# Side-chain swaps in a minibinder against a Halorientalis cupin domain-containing protein

The target is a cupin domain-containing protein from Halorientalis, possibly a single domain of it.

Target sequence: MDHVSLEDMENHPRVADVQKHATEPLNLADMALNYYELAPGDSFSGGLHTHMNQEEVFLVMEGTATFQTKDDEIEVGANEIVRFAPGEYQEGRNDGDERVRAVAMGAPQDAGETRSALPCQECGAEYHIVEITADGVELTCPECGNEVEM

Starting binder sequence: RKSPVTPRVAREYFERYGDPWFTAKLLAHIAKYVDELSDEDREIFEELSRLVEEAIEERRARR

A model of the two together, with the target as the first chain:
Amino acid sequence: MDHVSLEDMENHPRVADVQKHATEPLNLADMALNYYELAPGDSFSGGLHTHMNQEEVFLVMEGTATFQTKDDEIEVGANEIVRFAPGEYQEGRNDGDERVRAVAMGAPQDAGETRSALPCQECGAEYHIVEITADGVELTCPECGNEVEM
Amino acid sequence: RKSPVTPRVAREYFERYGDPWFTAKLLAHIAKYVDELSDEDREIFEELSRLVEEAIEERRARR
């Protein structure tokens, strides 16, 4: 049995005011679990993306998040849940004026290839492959190799 | 070094998905290379910047 308080977990703010990863403190083997707090204007991901091997579920505990797909937007409020299949593009944002608290869950733990919806300017490919590095986020076109550093 | 993102691609993204916050991030990257843009691309960059700011203000004002 492994147990941790959110207060004791390390904060890794990137595009969300609060982002906490449960994998290490809970020794998670088969899933990912992350806690988020979004100030107004924050995002869970910082862009429209997908995980090719992982379904992802968001449980909103407080406030209302806007989730955009390639085709639609929906609002997900407190005590509501949304799921994205592997390969389904999504971005959750706080477009409101109240704080959002949420838990994101993913399975399997290995998300596989992560793709950004940003088109390639060099060859017109529909997406870039995402890598998160120590220095930021790196996007690579799978067709021509064009690189974008964000 | 060339901009990894052009104003035309950023405009295409904004027109398709309407995400002004992410489009603003693209514009911030483009701004590093503004002196290397063609006159046409510079005009796109400037107009898109105005549209994105207006879209953010509109979403904030909906409350």
């Amino acid at each position: 049995m492994d147990h941790v308080s959110l207060e004791d977990m390390e904060n890794h703010p990137r595009v969300a005011d609060v982002q906490k990863h449960a994998t290490e403190p809970l020794n998670l083997a088969d899933m990912a679990l992350n806690y988020y707090e979004l100030a107004p204007g924050d995002s869970f991901s910082g862009g429209l993306h997908t995980h090719m091997n992982q379904e992802e579920v968001f449980l909103v505990m407080e406030g209302t998040a806007t989730f955009q797909t390639k085709d639609d937007e929906i609002e997900v409020g407190a005590n509501e849940i949304v799921r994205f299949a592997p390969g389904e593009y999504q971005e959750g944002r706080n477009d409101g004026d109240e704080r959002v608290r949420a838990v994101a869950m993913g399975a399997p733990q290995d998300a596989g290839e992560t793709r950004s919806a940003l088109p390639c300017q060099e060859c017109g490919a529909e997406y870039h492959i995402v890598e998160i590095t120590a220095d930021g986020v790196e996007l690579t076109c799978p067709e021509c190799g064009n690189e974008v550093e964000m | 070094r060339k901009s990894p993102v052009t104003p035309r691609v950023a405009r295409e993204y904004f027109e398709r998905y309407g995400d002004p916050w992410f489009t603003a991030k693209l514009l911030a990257h483009i701004a590093k290379y503004v002196d290397e843009l063609s006159d046409e691309d510079r005009e796109i960059f400037e107009e898109l910047s105005r549209l994105v700011e207006e879209a953010i203000e509109e979403r904030r004002a909906r409350r």

All structures and binding outcomes here are computational predictions, and none comes from an experiment.

## Round 1: p.Ser3Gln + p.Val5Ile

If p.Ser3Gln + p.Val5Ile is made, binding to the target is likely to be far better. Both positions lie in the binder's N-terminal loop, where the original residues only graze the target. Gln3 forms backbone-to-backbone hydrogen bonds with target strand residues Glu147 and Glu149, and the larger Ile5 packs against target Val148. Binder Lys2 also settles against target Glu149, and binder Tyr13 gains a hydrogen bond to the backbone of target Leu48. Fastening the loop along the strand plausibly explains the gain, although the swaps cannot be credited separately. This variant becomes the reference.

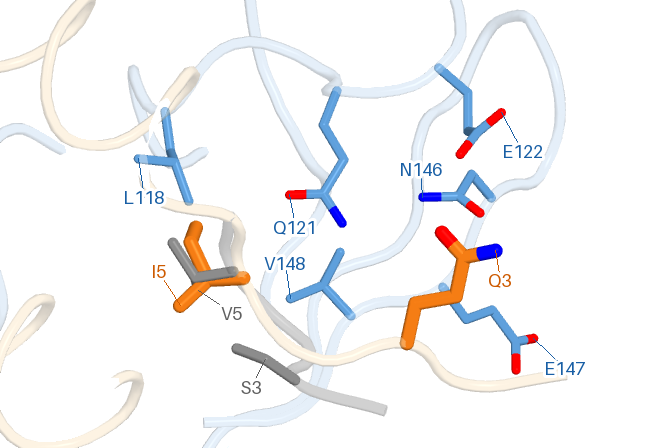
p.Ser3Gln + p.Val5Ile near target Gln121, Glu147 and Val148, with the old binder laid onto the new pose (old side chains gray, new ones orange, target residues blue). Each close-up shows one of several predicted models, with close polar atoms joined by dashes; the text follows the consensus of the predictions, so the two can differ.

## Round 2: p.Glu12Asp + p.Phe22Leu

With p.Glu12Asp + p.Phe22Leu, predicted binding goes down. In binder helix 1, Glu12 rests on target Pro119, which the shorter Asp scarcely reaches. In helix 2, Phe22 covers target Gly46, Gly47 and Met150, whereas Leu keeps only Gly47. Glycines leave the backbone exposed, a surface that probably suits a flat ring. Binder Tyr13 also loses its hydrogen bond, and the reference is retained.

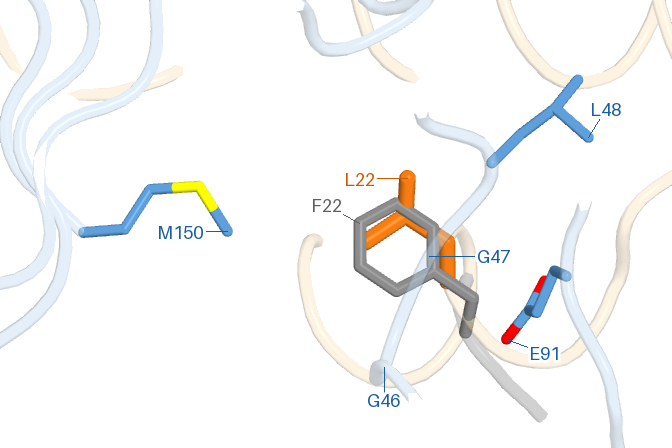
p.Phe22Leu beside target Gly46, Gly47 and Met150.

## Round 3: p.Arg1Asn + p.Lys2Tyr + p.Tyr13Trp

For p.Arg1Asn + p.Lys2Tyr + p.Tyr13Trp, the computed verdict is strongly destabilizing for binding. The variant cannot be placed reliably, so only the old contacts are informative. Binder Arg1 hardly meets the target, but Lys2 forms a salt bridge with target Glu138, which neutral Tyr cannot reproduce. Binder Tyr13 bonds to target Leu48 and packs on Ala117 and Leu118, where the bulkier Trp may not fit. The reference stands.

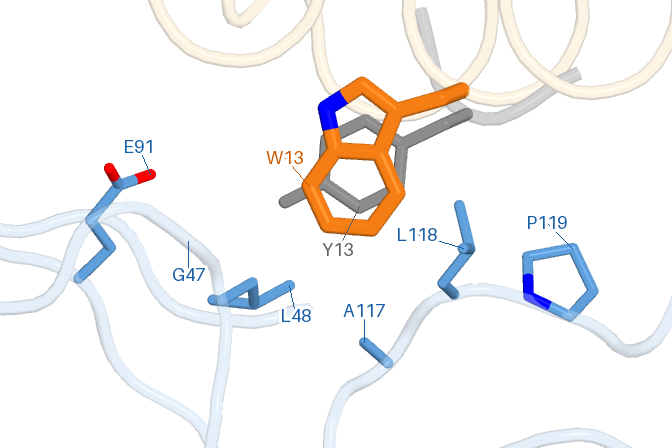
p.Tyr13Trp with target Leu48, Ala117 and Leu118.

## Round 4: p.Phe22Tyr + p.His29Asn

If p.Phe22Tyr + p.His29Asn is introduced, binding is likely to be comparable. Binder Tyr22 keeps a ring against target Gly46 and Gly47 but leaves Met150. Further along helix 2, His29 hydrogen-bonds to the backbone of target Glu149 and packs on Met150, while Asn only brushes them. These His29 contacts therefore appear dispensable. Neither swap is carried forward.

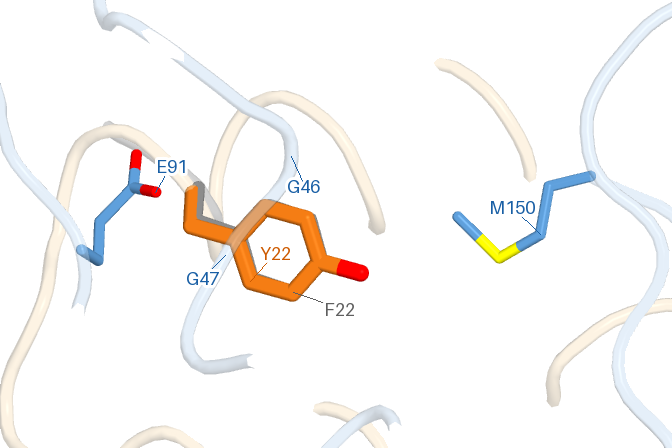
p.Phe22Tyr beside target Gly46, Gly47 and Met150.

## Round 5: p.Glu12Ile + p.His29Phe + p.Arg60Lys

With p.Glu12Ile + p.His29Phe + p.Arg60Lys, predicted binding stays put. Binder Ile12 packs on target Pro119 as Glu did. Phe29 exchanges the histidine's hydrogen bond for packing on target Glu149 and retains Met150. Position 60, in binder helix 3, has little target contact with either residue. New hydrogen bonds from binder Gln3 to target Gln121, Glu122 and Asn146 bring no evident net benefit, and the reference is unchanged.

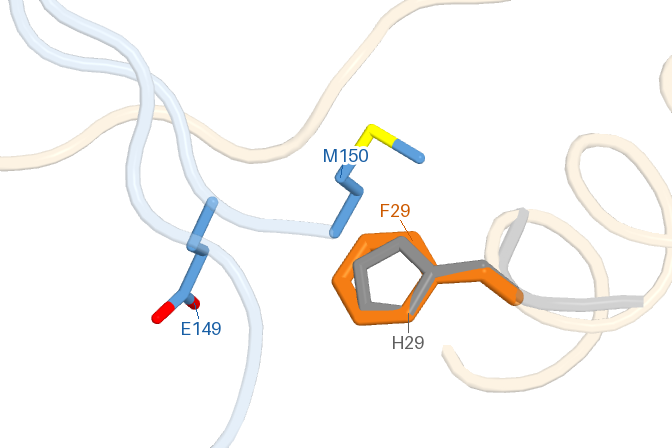
p.His29Phe next to target Glu149 and Met150.

## Round 6: p.Tyr13Trp + p.Phe22His + p.Arg59His

The variant p.Tyr13Trp + p.Phe22His + p.Arg59His is predicted to be severely destabilizing for binding. No dependable pose emerges. On the binder, His22 puts a smaller, polar ring in place of Phe, and the mostly uncharged His59 is unlikely to keep the arginine's salt bridges with target Glu73 and Asp95. Trp13 is shared with round 3, which makes it suspect without isolating it. The reference is kept.

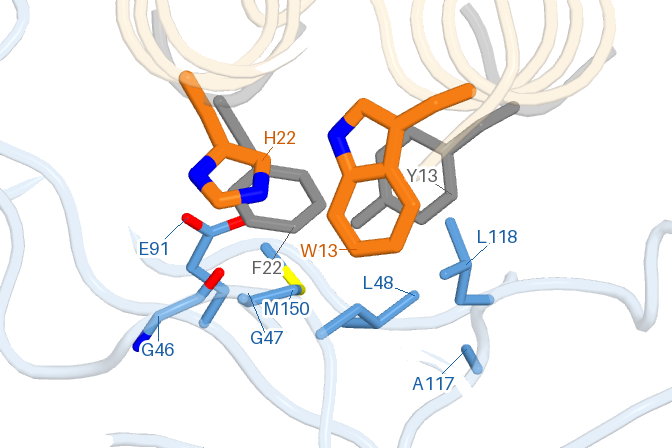
p.Tyr13Trp + p.Phe22His with target Gly46, Gly47, Leu48 and Leu118.

## Round 7: p.Pro4Arg + p.His29Met

If p.Pro4Arg + p.His29Met is made, binding is likely to be better. Binder Arg4 keeps the backbone hydrogen bond that Pro made to target Gln121. Met29 gives up the bond to target Glu149 but still packs on Met150, a reasonable partner for a flexible, nonpolar side chain. Elsewhere, binder Gln3 bonds to target Asn146 and binder Arg16 packs on target Pro119. The contacts at the swapped positions do not themselves explain the gain. Both swaps enter the reference.

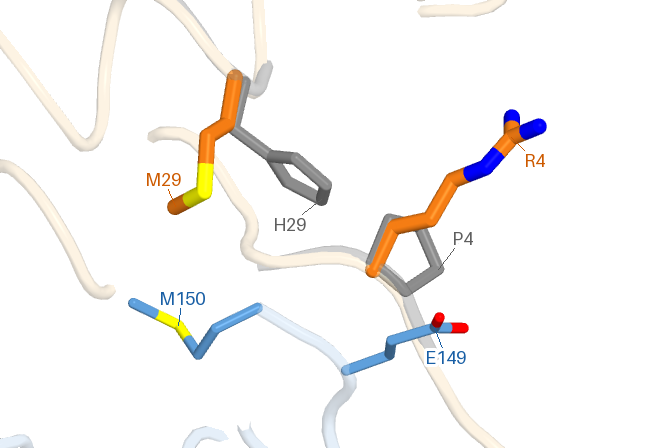
p.His29Met + p.Pro4Arg, shown with target Glu149 and Met150.

## Round 8: p.Arg59Glu + p.Arg63Lys

With p.Arg59Glu + p.Arg63Lys, predicted binding falls sharply. Binder Arg59 bridges to target Glu73 and Asp95, whereas Glu59 loses those bridges and brings a negative charge close to Asp95. At the binder's C-terminus, Lys63 stays positive but pairs with target Asp95 instead of Glu75. Charge reversal beside this acidic patch is the likelier cause. The reference stays.

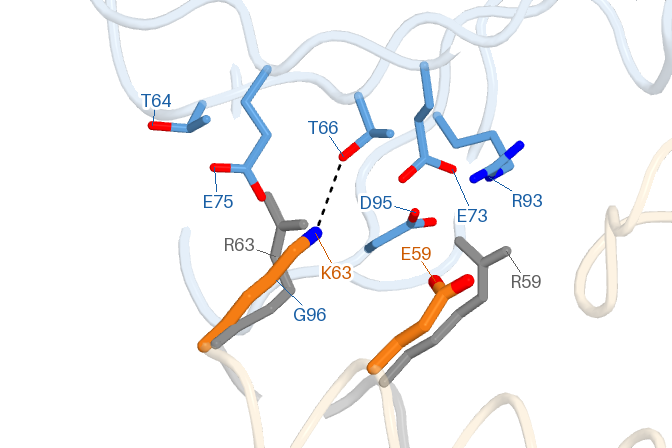
p.Arg59Glu + p.Arg63Lys near target Glu73, Glu75, Arg93 and Asp95.

## Round 9: p.Trp21Phe + p.Leu51Lys

For p.Trp21Phe + p.Leu51Lys, the modelled verdict is neutral for binding. Near the start of binder helix 2, Trp21 packs on target Gly41, Arg93 and Asp95, and Phe loses only Gly41. Position 51 in helix 3 makes no lasting target contact as Leu or Lys. The full bulk of Trp seems unnecessary, but neither swap is adopted.

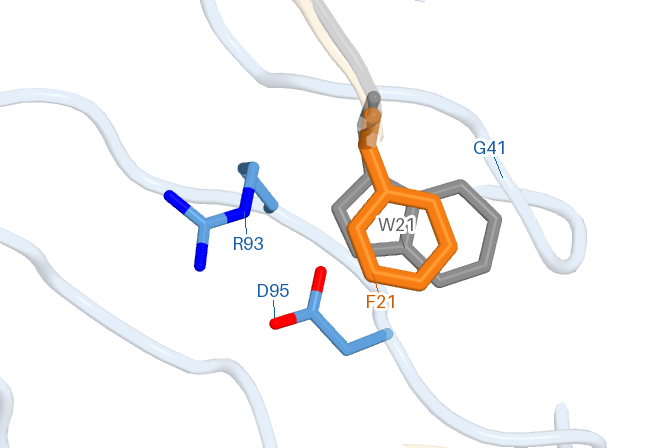
p.Trp21Phe against target Gly41, Arg93 and Asp95.

## Round 10: p.Glu12Ile + p.Pro20Ala + p.Trp21Pro

If p.Glu12Ile + p.Pro20Ala + p.Trp21Pro is introduced, binding is likely to improve. Binder Ile12 maintains the packing on target Pro119, and position 20 remains without steady contact. Pro21 touches only target Arg93, yet other binder residues gain: Lys25 bonds to the backbone of target Gly41, Asp19 packs on target Gln68, and Tyr13 packs on target Leu48. Binder Thr6 and Arg16 lose contacts.

Proline is well tolerated in a helix's first turn, and removing the large ring may let helix 2 settle differently. Ile12 accompanied no gain in round 5, which hints at positions 20 and 21 without proving their role. All three swaps join the reference.

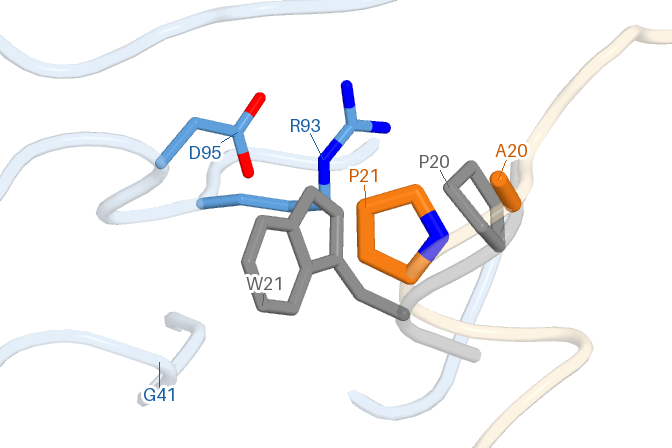
p.Pro20Ala + p.Trp21Pro near target Gly41, Arg93 and Asp95.

## Round 11: p.Ile5Val + p.Pro21Trp

With p.Ile5Val + p.Pro21Trp, predicted binding drops steeply. No reliable pose is found. Binder Ile5 packs on target Val148 and Met150, which the shorter Val may reach less well, and Trp21 returns bulk where Pro meets target Arg93. Both residues were present in the starting binder, which did have a pose, so their effect probably depends on the surrounding sequence. The reference is retained.

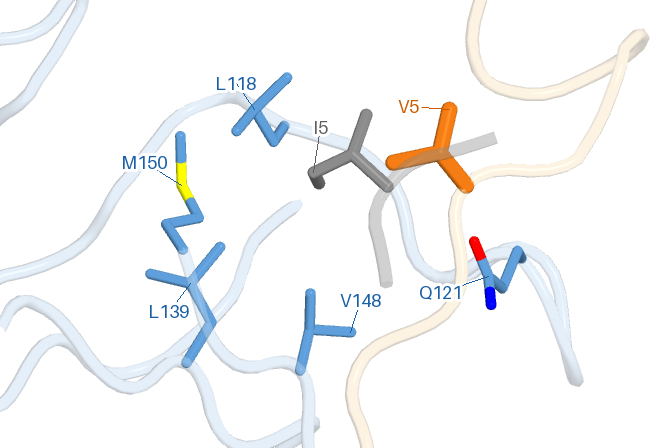
p.Ile5Val near target Val148 and Met150, with the variant laid onto the earlier design's pose.

## Round 12: p.Pro21Glu + p.Phe22Asp + p.Arg59Tyr

The change p.Pro21Glu + p.Phe22Asp + p.Arg59Tyr is computed to be strongly destabilizing for binding. Binder Glu21 still packs on target Arg93 but lies near the like-charged Asp95. Asp22 abandons the target's glycines and forms a salt bridge with Arg93, at the price of approaching Glu91. Tyr59 hydrogen-bonds to and packs on target Asp95 but loses the arginine's salt bridges. Binder Tyr13 also leaves target Leu48. Repulsion and lost packing apparently outweigh the new bridge, and the reference stands.

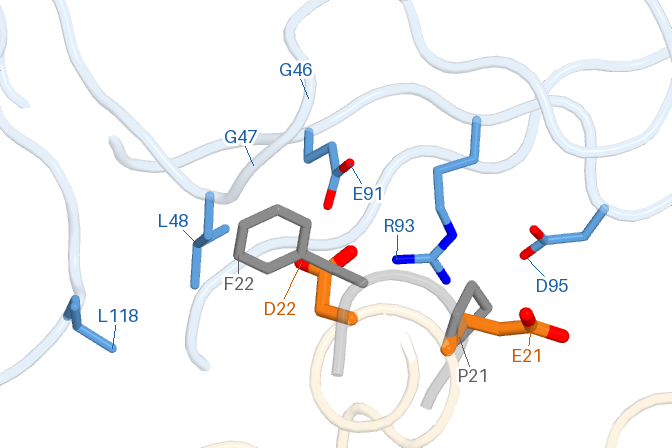
p.Pro21Glu + p.Phe22Asp among target Gly46, Gly47, Glu91, Arg93 and Asp95.

## Round 13: p.Asp19Leu + p.Arg63His

If p.Asp19Leu + p.Arg63His is made, binding is likely to be much poorer. Asp19, in the loop between binder helices 1 and 2, forms a salt bridge with target Arg93 despite the nearby Glu91. Leu packs on target Leu48 and Gln68 but cannot pair with a charge. Binder position 63 is marginal before and after, so the lost bridge is the more plausible explanation. Neither swap is kept.

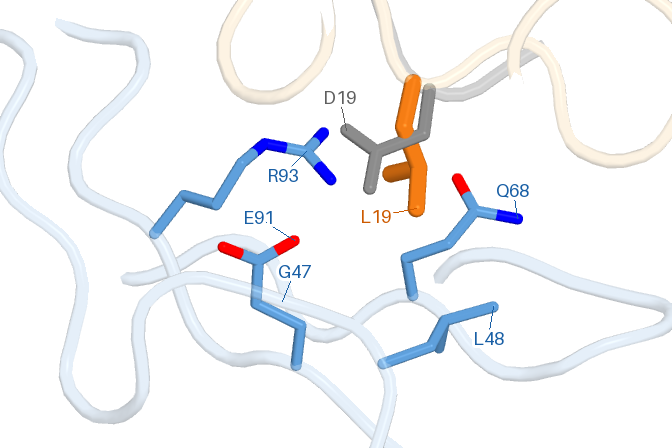
p.Asp19Leu with target Leu48, Gln68, Glu91 and Arg93.

## Round 14: p.Arg4Phe + p.Pro21Asp + p.Phe22Thr

With p.Arg4Phe + p.Pro21Asp + p.Phe22Thr, predicted binding goes down substantially. Binder Phe4 preserves the backbone bond to target Gln121. Asp21 forms a salt bridge with target Arg93 but sits near Asp95, and binder Asp19 loses its own bridge. Thr22 bonds to target Glu91 and keeps Gly47 but not Gly46. Binder Ile5 also shifts from target Val148 and Met150 to Leu118. As in round 12, an acid at 21 and loss of the ring at 22 coincide, so their costs cannot be separated. The reference is unchanged.

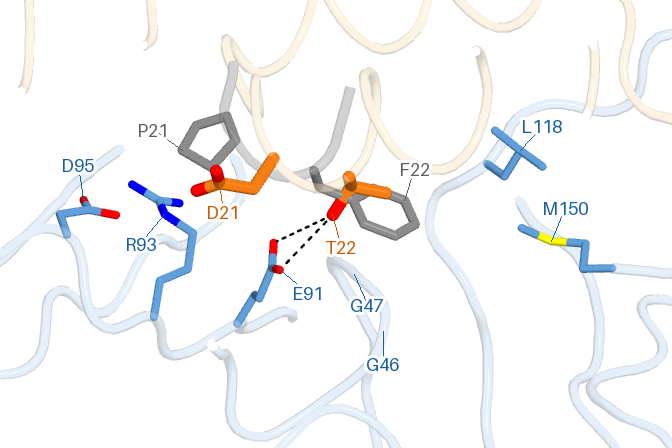
p.Pro21Asp + p.Phe22Thr near target Gly46, Gly47, Glu91, Arg93 and Asp95.

## Round 15: p.Ile12Leu + p.Lys25Arg + p.Arg63Glu

For p.Ile12Leu + p.Lys25Arg + p.Arg63Glu, the predicted effect on binding is neutral. Binder Leu12 packs on target Pro119 as Ile does. Arg25 trades the lysine's hydrogen bond to target Gly41 for packing on target Val15. Glu63 approaches the like-charged target Glu75 without evident net cost, perhaps because a chain end can move freely. The reference remains in place.

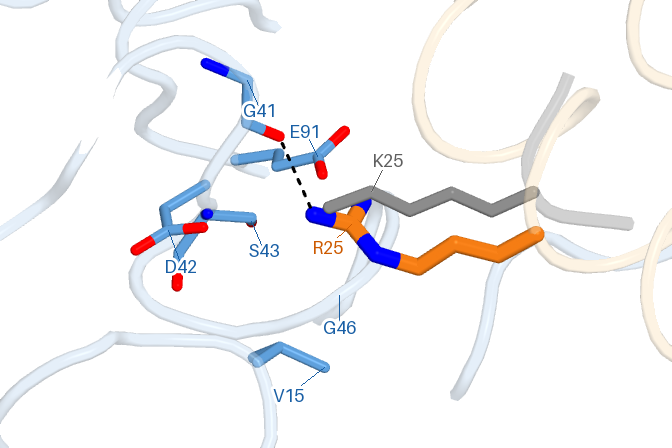
p.Lys25Arg near target Val15 and Gly41.

## Round 16: p.Tyr17Val + p.Lys25Met

If p.Tyr17Val + p.Lys25Met is introduced, binding is likely to be far poorer. Tyr17, at the end of binder helix 1, packs across target Leu48, Lys70 and Ala117. Val keeps Leu48 and the backbone bond to target Gln68 but no longer reaches the others. Binder Met25 cannot make the lysine's bond to target Gly41. That bond was also lost in the neutral round 15, so the missing ring at 17 is the stronger suspect. The reference is kept.

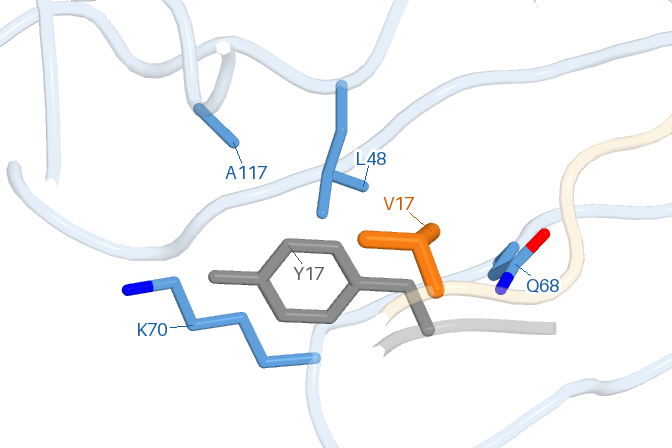
p.Tyr17Val with target Leu48, Gln68, Lys70 and Ala117.

## Round 17: p.Tyr13Phe + p.Arg16Leu + p.Phe22Pro

With p.Tyr13Phe + p.Arg16Leu + p.Phe22Pro, predicted binding declines sharply. The complex cannot be modelled with confidence. Binder Phe13 lacks the hydroxyl that presumably bonds to the backbone of target Leu48, and Pro22 removes the aromatic ring from target Gly46 and Gly47. Either could matter, whereas binder Arg16 only skims target Pro119 and Glu126. None of the swaps is adopted.

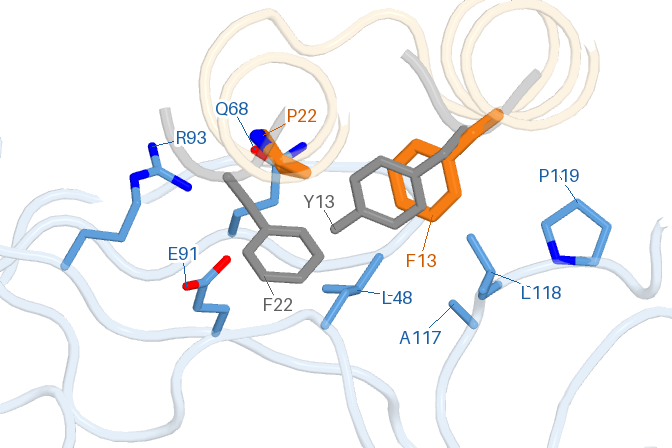
p.Tyr13Phe + p.Phe22Pro with target Leu48, Glu91, Ala117 and Leu118.

## The resulting design and the target's preferences

The best design overall is the round 10 variant, which carries p.Ser3Gln + p.Pro4Arg + p.Val5Ile + p.Glu12Ile + p.Pro20Ala + p.Trp21Pro + p.His29Met. It has a confidently modelled interface and is predicted to bind far better than the starting binder.

Final binder sequence: RKQRITPRVARIYFERYGDAPFTAKLLAMIAKYVDELSDEDREIFEELSRLVEEAIEERRARR

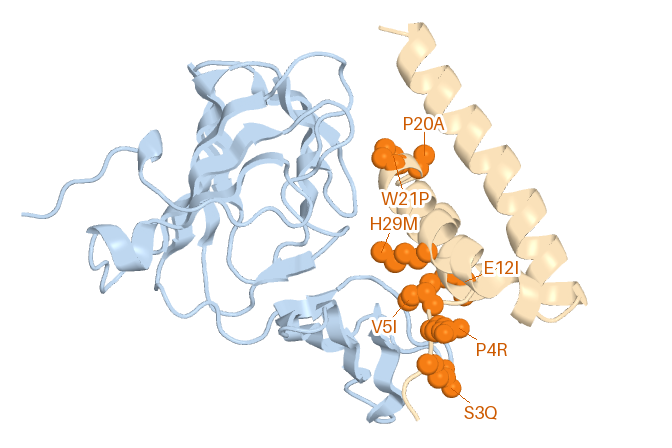
The whole final complex, with the target pale blue, the binder pale orange and side chains that differ from the start shown as orange spheres.

Because every round combines swaps, preferences at single positions are inferred. The predictions favor a binder N-terminus laid along the target strand from Asn146 to Met150, with Gln3 supplying hydrogen bonds, Ile5 supplying nonpolar packing and Lys2 pairing with target Glu138.

In the centre, they favor binder Tyr13 and Tyr17 against the target surface around Leu48 and Ala117, and Phe or Tyr at binder position 22 over target Gly46 and Gly47. They also favor complementary charges, with binder Asp19 facing target Arg93 and binder Arg59 facing target Glu73 and Asp95. Pro at binder position 21, following Ala20, accompanies a predicted gain, while positions 12, 25, 29 and 63 accept some variety.

The predictions argue against replacing either tyrosine, putting a smaller side chain at 22, placing an acid at 21 or 59 near target Asp95, or removing the charge at 19 or 59.